# Reviewing a minibinder against thioredoxin

The surface of interest on this Eubacteriales thioredoxin surrounds its Trp-Cys-Gly-Tyr-Cys active-site motif. It combines aromatic rings, loops bearing aliphatic side chains, and charged residues on the neighbouring helices. The binder is a helical protein of 79 residues.

Target sequence: MKAMEINREQFEQMVNGEKAVLIDFWAPWCGYCRRLGPAYEKIAEEYNGGGLLTVGKVNIDEEKELAEKEKIEVIPTLVLYKNGTAVDSIVAPESKAMIEAFIEQALKK

Starting binder: NAEEELYALLMRFLRELREEGVDEDSLDQIREAGSRGPRETQQIRILERTFLDRLRGNPEAQRAVREFFERVKAVLARQ

Modelled complex:
């Protein structure tokens, strides 16, 4: 199941839900973000069918206030949320393996 | 016109980064972002910070980034 592009309302519903949430903050004009895309979609395919992690993405051009509220200063930035709170973030991971390692560590927090 | 000026600025910027030892993969990503880049202040600021973060450890390349974005802002202000 692909990473869901989400708006502010959906973001708030998801991060306040029972599952942990992984969000990729990205923009169409960002080459680094687009390079990450295939790896991120593989992560989404592996996790979105499961019970513990929902995987989505936010286009910061469409959600400028959300990006500001979440203090996104560099893209791509992946943030993991648990119980409505950002628990960890990683800037510009370069591989699926780096994203997997990030998820595993952030979920322990 | 402004688009021609921005393109010339981008090409000079990429040449300067290459001279400072920036790898071709990073140059390709920077070229793509610069060609399609945002025109709004917040998004330009994020793009600059993204380039500076990517070029950590290369202070001359980071200086070129700062100079490039100052010139981009000047071109856009004349529109």
């Amino acid at each position: 199941m692909k990473a869901m592009e989400i708006n502010r309302e959906q973001f708030e519903q998801m991060v306040n839900g029972e599952k942990a949430v992984l969000i990729d903050f990205w923009a169409p004009w960002c080459g680094y973000c687009r390079r990450l895309g295939p790896a991120y979609e593989k992560i989404a395919e592996e996790y979105n069918g499961g019970g513990l992690l929902t995987v989505g993405k936010v286009n910061i051009d469409e959600e400028k206030e959300l990006a500001e509220k979440e203090k996104i200063e560099v893209i791509p930035t992946l943030v993991l949320y648990k119980n409505g709170t950002a628990v960890d973030s990683i800037v510009a991971p370069e591989s699926k393996a780096m994203i997997e390692a990030f998820i595993e560590q952030a979920l322990k927090k | 016109n402004a688009e021609e000026e921005l393109y010339a600025l981008l090409m000079r910027f990429l040449r300067e980064l290459r001279e400072e030892g920036v790898d071709e993969d990073s140059l390709d990503q920077i070229r793509e972002a610069g060609s399609r880049g945002p025109r709004e202040t917040q998004q330009i600021r994020i793009l600059e910070r993204t380039f500076l973060d990517r070029l950590r450890g290369n202070p001359e390349a980071q200086r070129a980034v700062r100079e490039f974005f100052e010139r981009v802002k000047a071109v856009l202000a004349r529109q």

Every structure and binding outcome here is computed, and none has been measured. Each step alters the working design, meaning the best so far.

## Step 1: R36Q

Binder Arg36, in helix 2, has no assignable contacts because the starting design has no reliable placement on the target. With R36Q, predicted association is on par with the start. The placement stays uncertain, and the substitution is dropped.

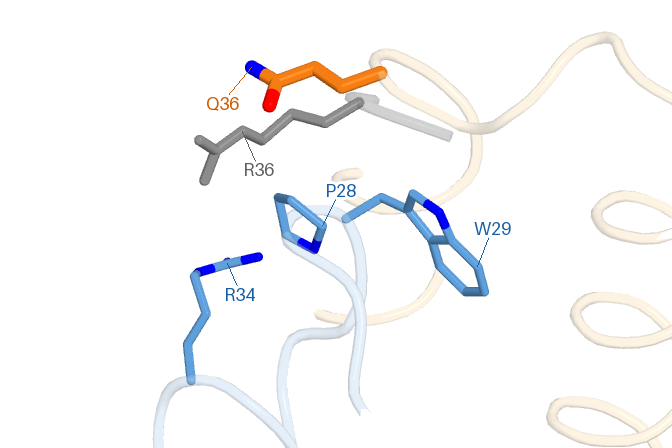
R36Q is shown near target Pro28, Trp29 and Arg34, with the old side chain gray, the new one orange and target residues blue. Dashes in these pictures mark polar contacts in a single prediction; the text goes by what most predictions agree on, which may be fewer bonds.

## Step 2: D53H

Binder Asp53, in helix 3, likewise has no defined partner. The predicted outcome of D53H is a gain in binding. The binder now takes a definite position, with His53 against target Val74 and Val91. A ring probably suits these nonpolar side chains better than a carboxylate, which is costly to take out of water. D53H is kept.

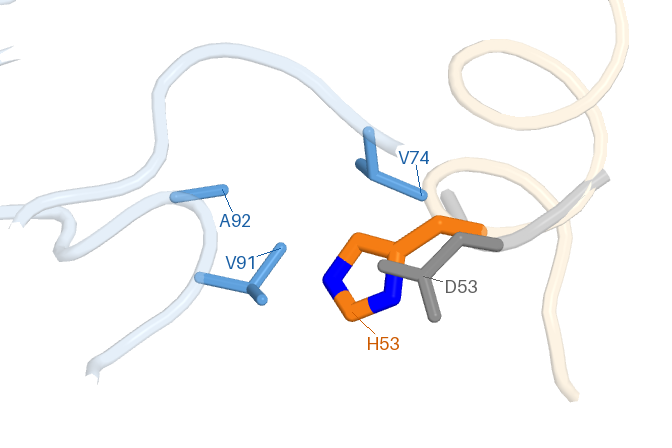
D53H is shown with target Val74, Val91 and Ala92.

## Step 3: R15A/H53D

Binder Arg15, in helix 1, makes no consistent target contact, while His53 rests on the two valines. R15A/H53D seems to hurt predicted binding and is dropped. The placement becomes uncertain again. Given step 2, restoring aspartate is the likely cause, although R15A is not tested alone.

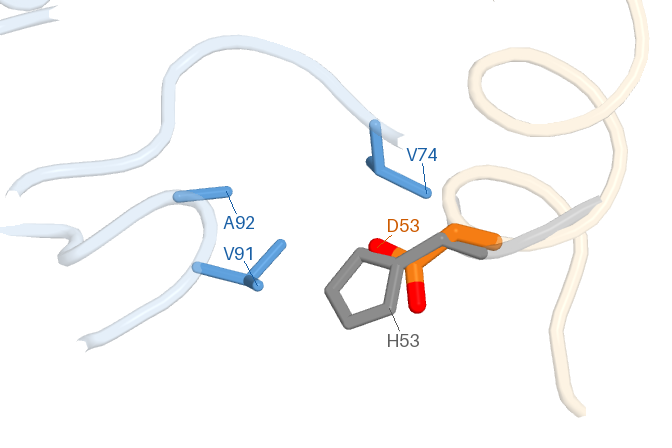
H53D is shown with target Val74, Val91 and Ala92.

## Step 4: P38V

Binder Pro38, in the loop between helices 2 and 3, lies against target Trp29. The computed effect of P38V on binding is severely detrimental. No reliable placement survives. Proline may both fit the indole ring and hold the loop in shape, and it stays.

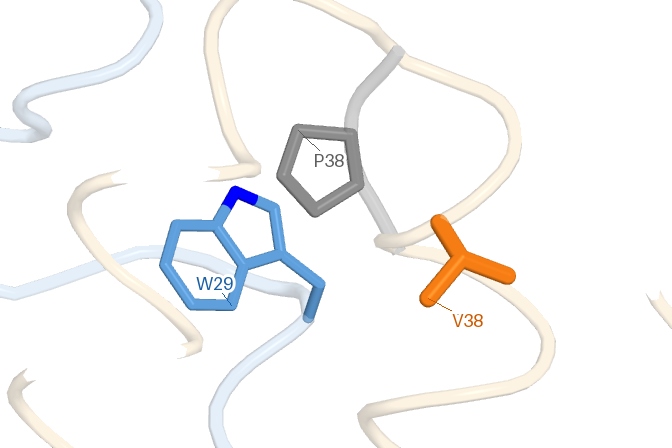
P38V, laid onto the earlier design's pose, is shown beside target Trp29.

## Step 5: H53Q

Binder His53 contacts target Val74 and Val91. The binder bearing H53Q is predicted to stick less well than the working design. Gln53 reaches both valines too, so the contacts alone do not explain the loss; a rigid ring may cover them better. Histidine stays.

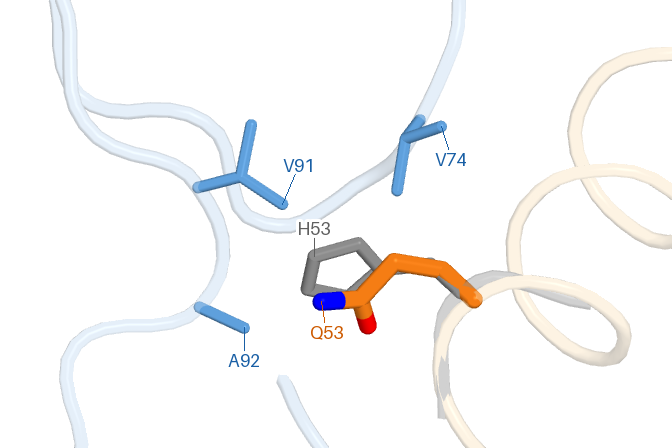
H53Q is shown with target Val74, Val91 and Ala92.

## Step 6: Q29M/E32A

In binder helix 2, Gln29 touches target Tyr32 and Arg35 and hydrogen-bonds to the Tyr32 backbone, while Glu32 forms a salt bridge with target Arg34. With Q29M/E32A, modelled binding suffers, and the pair is dropped. Met29 meets target Gly31, Tyr32 and Arg35, but both polar links disappear, as does binder Gln43's hydrogen bond to the target Ile60 backbone. These losses may outweigh the packing, though neither substitution can be blamed alone.

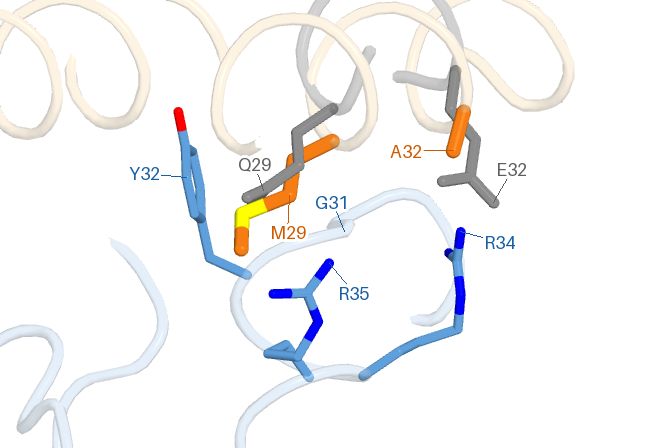
Q29M/E32A is shown with target Gly31, Tyr32, Arg34 and Arg35.

## Step 7: I30V/T41P

Binder Ile30, in helix 2, grazes target Tyr32, and Thr41, in helix 3, has no regular partner. With I30V/T41P, predicted association is favored over the working design, and both are kept. Neither new residue holds a target contact, so the benefit is probably indirect. Binder Gln42 gains a hydrogen bond to target Glu68, and binder Gln29 and Glu32 settle against target Gly31 and Arg34 respectively, although Gln43 loses its backbone bond.

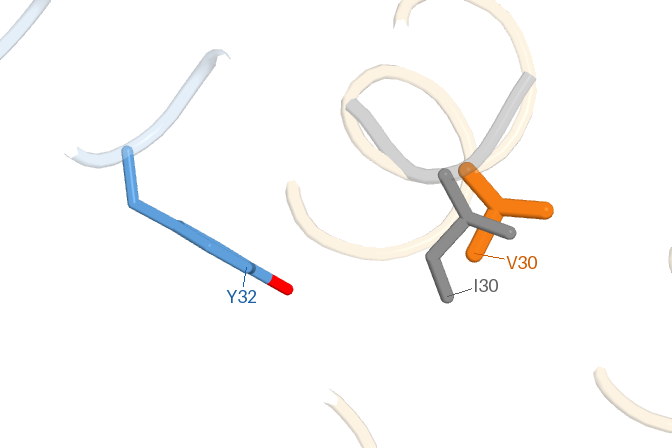
I30V is shown beside target Tyr32.

## Step 8: A33M

Binder Ala33, in helix 2, only brushes target Trp29. A33M seems to help predicted binding and is kept. Met33 itself has no consistent target contact, but binder Asp25 and Ser26 gain hydrogen bonds to target Arg35 and Tyr32 respectively, while binder Gln29, Glu32 and Arg36 lose some packing. The helix may be reseating, though the contacts offer no direct explanation.

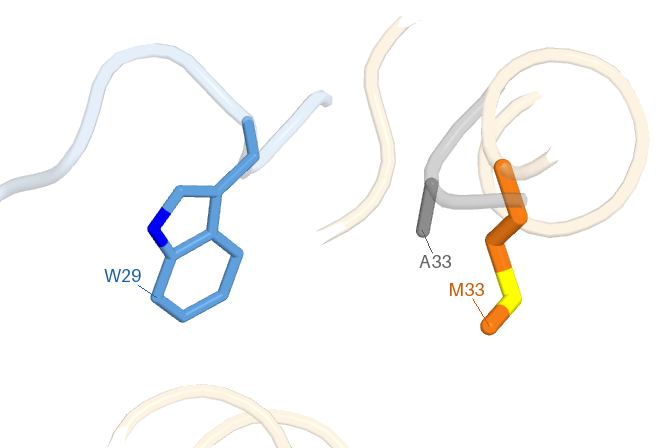
A33M is shown beside target Trp29.

## Step 9: Q29M

Binder Gln29 now hydrogen-bonds to the backbone of target Trp29 and Gly31 and touches Cys30 and Tyr32. The computed effect of Q29M on binding is neutral. Met29 lies against target Gly31 and Tyr32, so nonpolar contact may roughly repay the lost hydrogen bonds. The working design is unchanged.

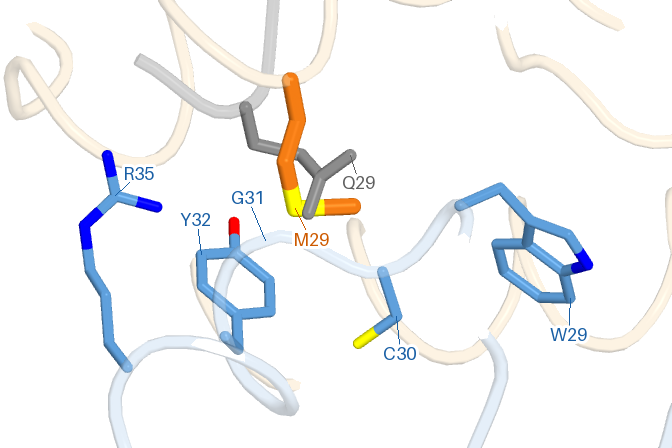
Q29M is shown with target Trp29, Cys30, Gly31, Tyr32 and Arg35.

## Step 10: D25E/S26N

In binder helix 2, Asp25 makes a salt bridge and a backbone hydrogen bond with target Arg35, Ser26 hydrogen-bonds to target Tyr32, and both lean on that tyrosine. The binder bearing D25E/S26N is expected to stick about as well as the working design. Glu25 scarcely reaches Arg35, while Asn26 preserves the tyrosine bond, suggesting that this salt bridge is dispensable or offset by new packing elsewhere. Neither substitution is kept.

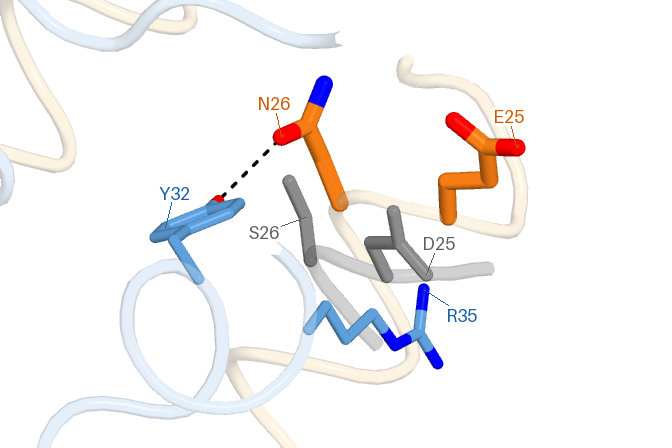
D25E/S26N is shown with target Tyr32 and Arg35.

## Step 11: T50F

Binder Thr50, in helix 3, touches target Tyr32 and Val74 and hydrogen-bonds to the Ile75 backbone. With T50F, modelled binding suffers badly. Phe50 meets target Tyr32 and Pro76 but gives up Val74 and the hydrogen bond, and binder Asp25 and Ser26 lose contacts too. The ring lacks a hydroxyl and is probably too bulky here. Threonine stays.

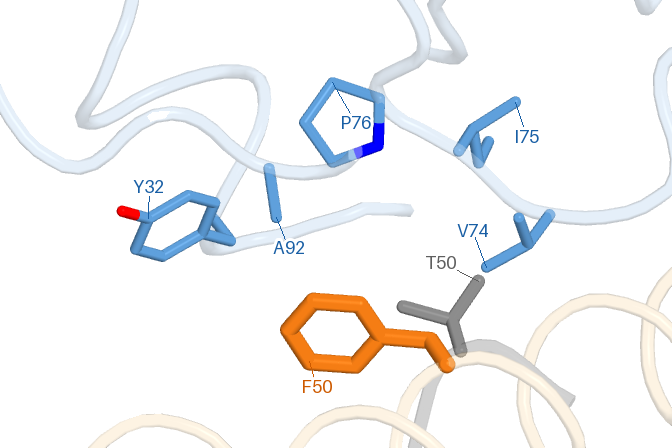
T50F is shown with target Tyr32, Val74, Ile75, Pro76 and Ala92.

## Step 12: Q29M/R36A

Binder Gln29 bonds to the target's active-site backbone, while binder Arg36 presses against the like-charged target Arg34. With Q29M/R36A, predicted association is favored over the working design, and both are kept. Met29 rests on target Gly31 and Tyr32, Ala36 meets target Trp29, and binder Met33 now reaches target Trp29, Cys30 and Gly31.

Q29M alone is neutral on this same design in step 9, so R36A makes the difference, at least alongside Met29. Removing bulk and charge repulsion probably lets helix 2 sit closer. R36Q also removes the charge, without benefit, but in a design lacking a defined placement.

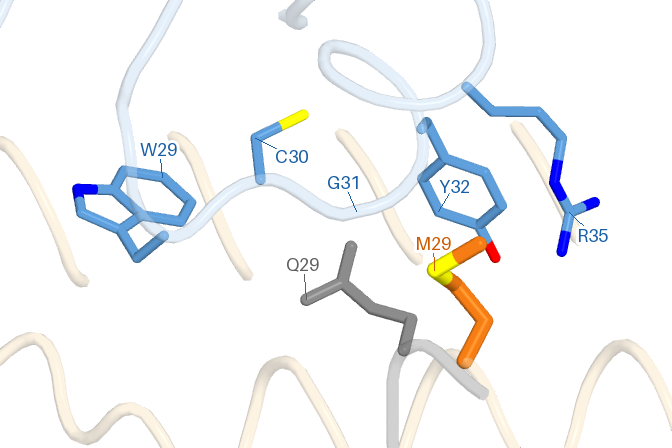
Q29M is shown with target Trp29, Cys30, Gly31, Tyr32 and Arg35.

## Step 13: T50N

Binder Thr50 still contacts target Tyr32, Val74 and the Ile75 backbone. The predicted outcome of T50N is a large loss of binding, so it is dropped. Asn50 keeps the hydrogen bond and touches Ile75 but leaves Tyr32 and Val74, and binder Met29 and Met33 lose contacts. Together with T50F, this suggests the site needs threonine's compact, branched shape as well as a hydrogen bond.

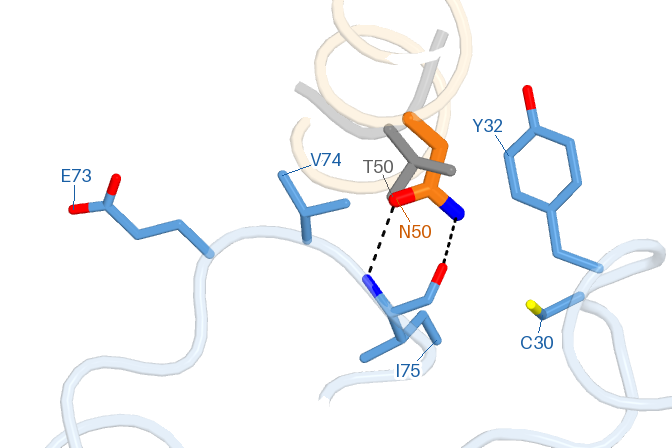
T50N is shown with target Cys30, Tyr32, Glu73, Val74 and Ile75.

## Step 14: Q42E/H53S

In binder helix 3, Gln42 hydrogen-bonds to target Glu68 and the Lys64 backbone, and His53 covers the two valines. Q42E/H53S seems to hurt predicted binding greatly and is dropped. Glu42 holds no contact, Ser53 reaches only Val74, and binder Met33 loses most of its packing. Repulsion from Glu68 and serine's short reach are both plausible causes, and this step cannot separate them.

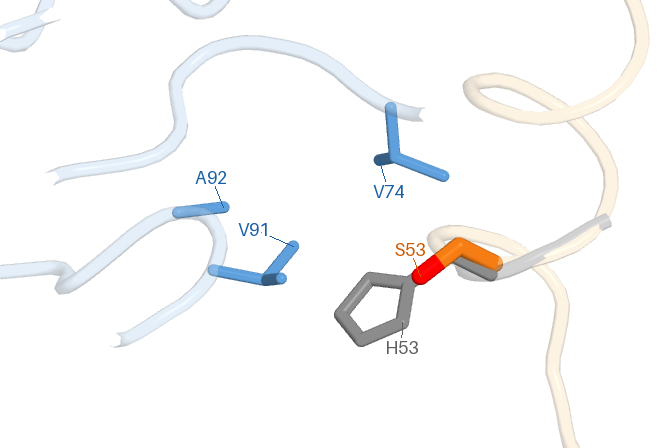
H53S is shown with target Val74, Val91 and Ala92.

## Step 15: M33F/R54N

Binder Met33 spans target Trp29 through Tyr32, while Arg54, in binder helix 3, touches Tyr32 and forms a salt bridge with target Glu94. The computed effect of M33F/R54N is strongly detrimental, and the pair is dropped. Phe33 finds no lasting contact, Asn54 retains only Tyr32, and binder Arg45 loses its salt bridge to target Glu68. A poorly fitting ring, the missing charge, or both may be responsible.

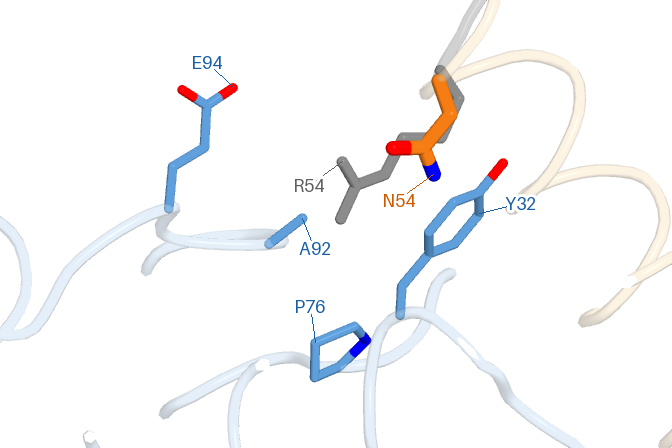
R54N is shown with target Tyr32, Pro76, Ala92 and Glu94.

## Step 16: M29S

Binder Met29 lies across target Gly31 and Tyr32. The binder bearing M29S is predicted to stick far worse than the working design. Ser29 keeps Tyr32 and hydrogen-bonds to target Arg35 but leaves Gly31, and binder Met33 parts from target Trp29. Since glutamine and methionine fare alike in step 9, length probably matters more than polarity here. Methionine stays.

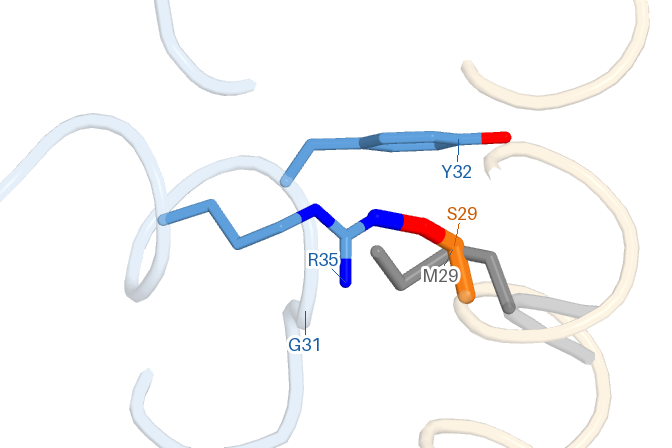
M29S is shown with target Gly31, Tyr32 and Arg35.

## The resulting design: Q29M/I30V/A33M/R36A/T41P/D53H

The best design is the one from step 12. It is predicted to bind far better than the start, with a confidently modelled interface.

Final binder: NAEEELYALLMRFLRELREEGVDEDSLDMVREMGSAGPREPQQIRILERTFLHRLRGNPEAQRAVREFFERVKAVLARQ

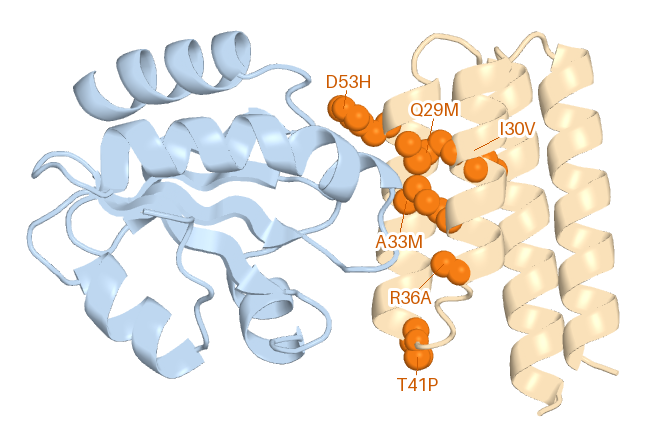
The final complex shows the target in pale blue and the binder in pale orange, with side chains that differ from the start as orange spheres.

## What this target wants from a binder

The predictions favor nonpolar cover over target Trp29 through Tyr32. Binder helix 2 and the following loop supply it with a long side chain at position 29, methionine at 33, a small uncharged residue at 36 and proline at 38.

On binder helix 3, they favor threonine at 50, combining packing with a bond to the target Ile75 backbone, and histidine at 53 against target Val74 and Val91. Around this core, binder Glu32 pairs with target Arg34, while binder Gln42, Arg45, Arg49 and Arg54 meet target Glu68, Glu73 and Glu94, though none of these links is tested alone. Binder Val30 and Pro41 are favored as a pair, apparently indirectly.

The predictions argue against serine at binder position 29, valine at 38, phenylalanine or asparagine at 50, and aspartate or glutamine at 53. With less certainty, they also discourage placing like charges beside target Arg34 or Glu68.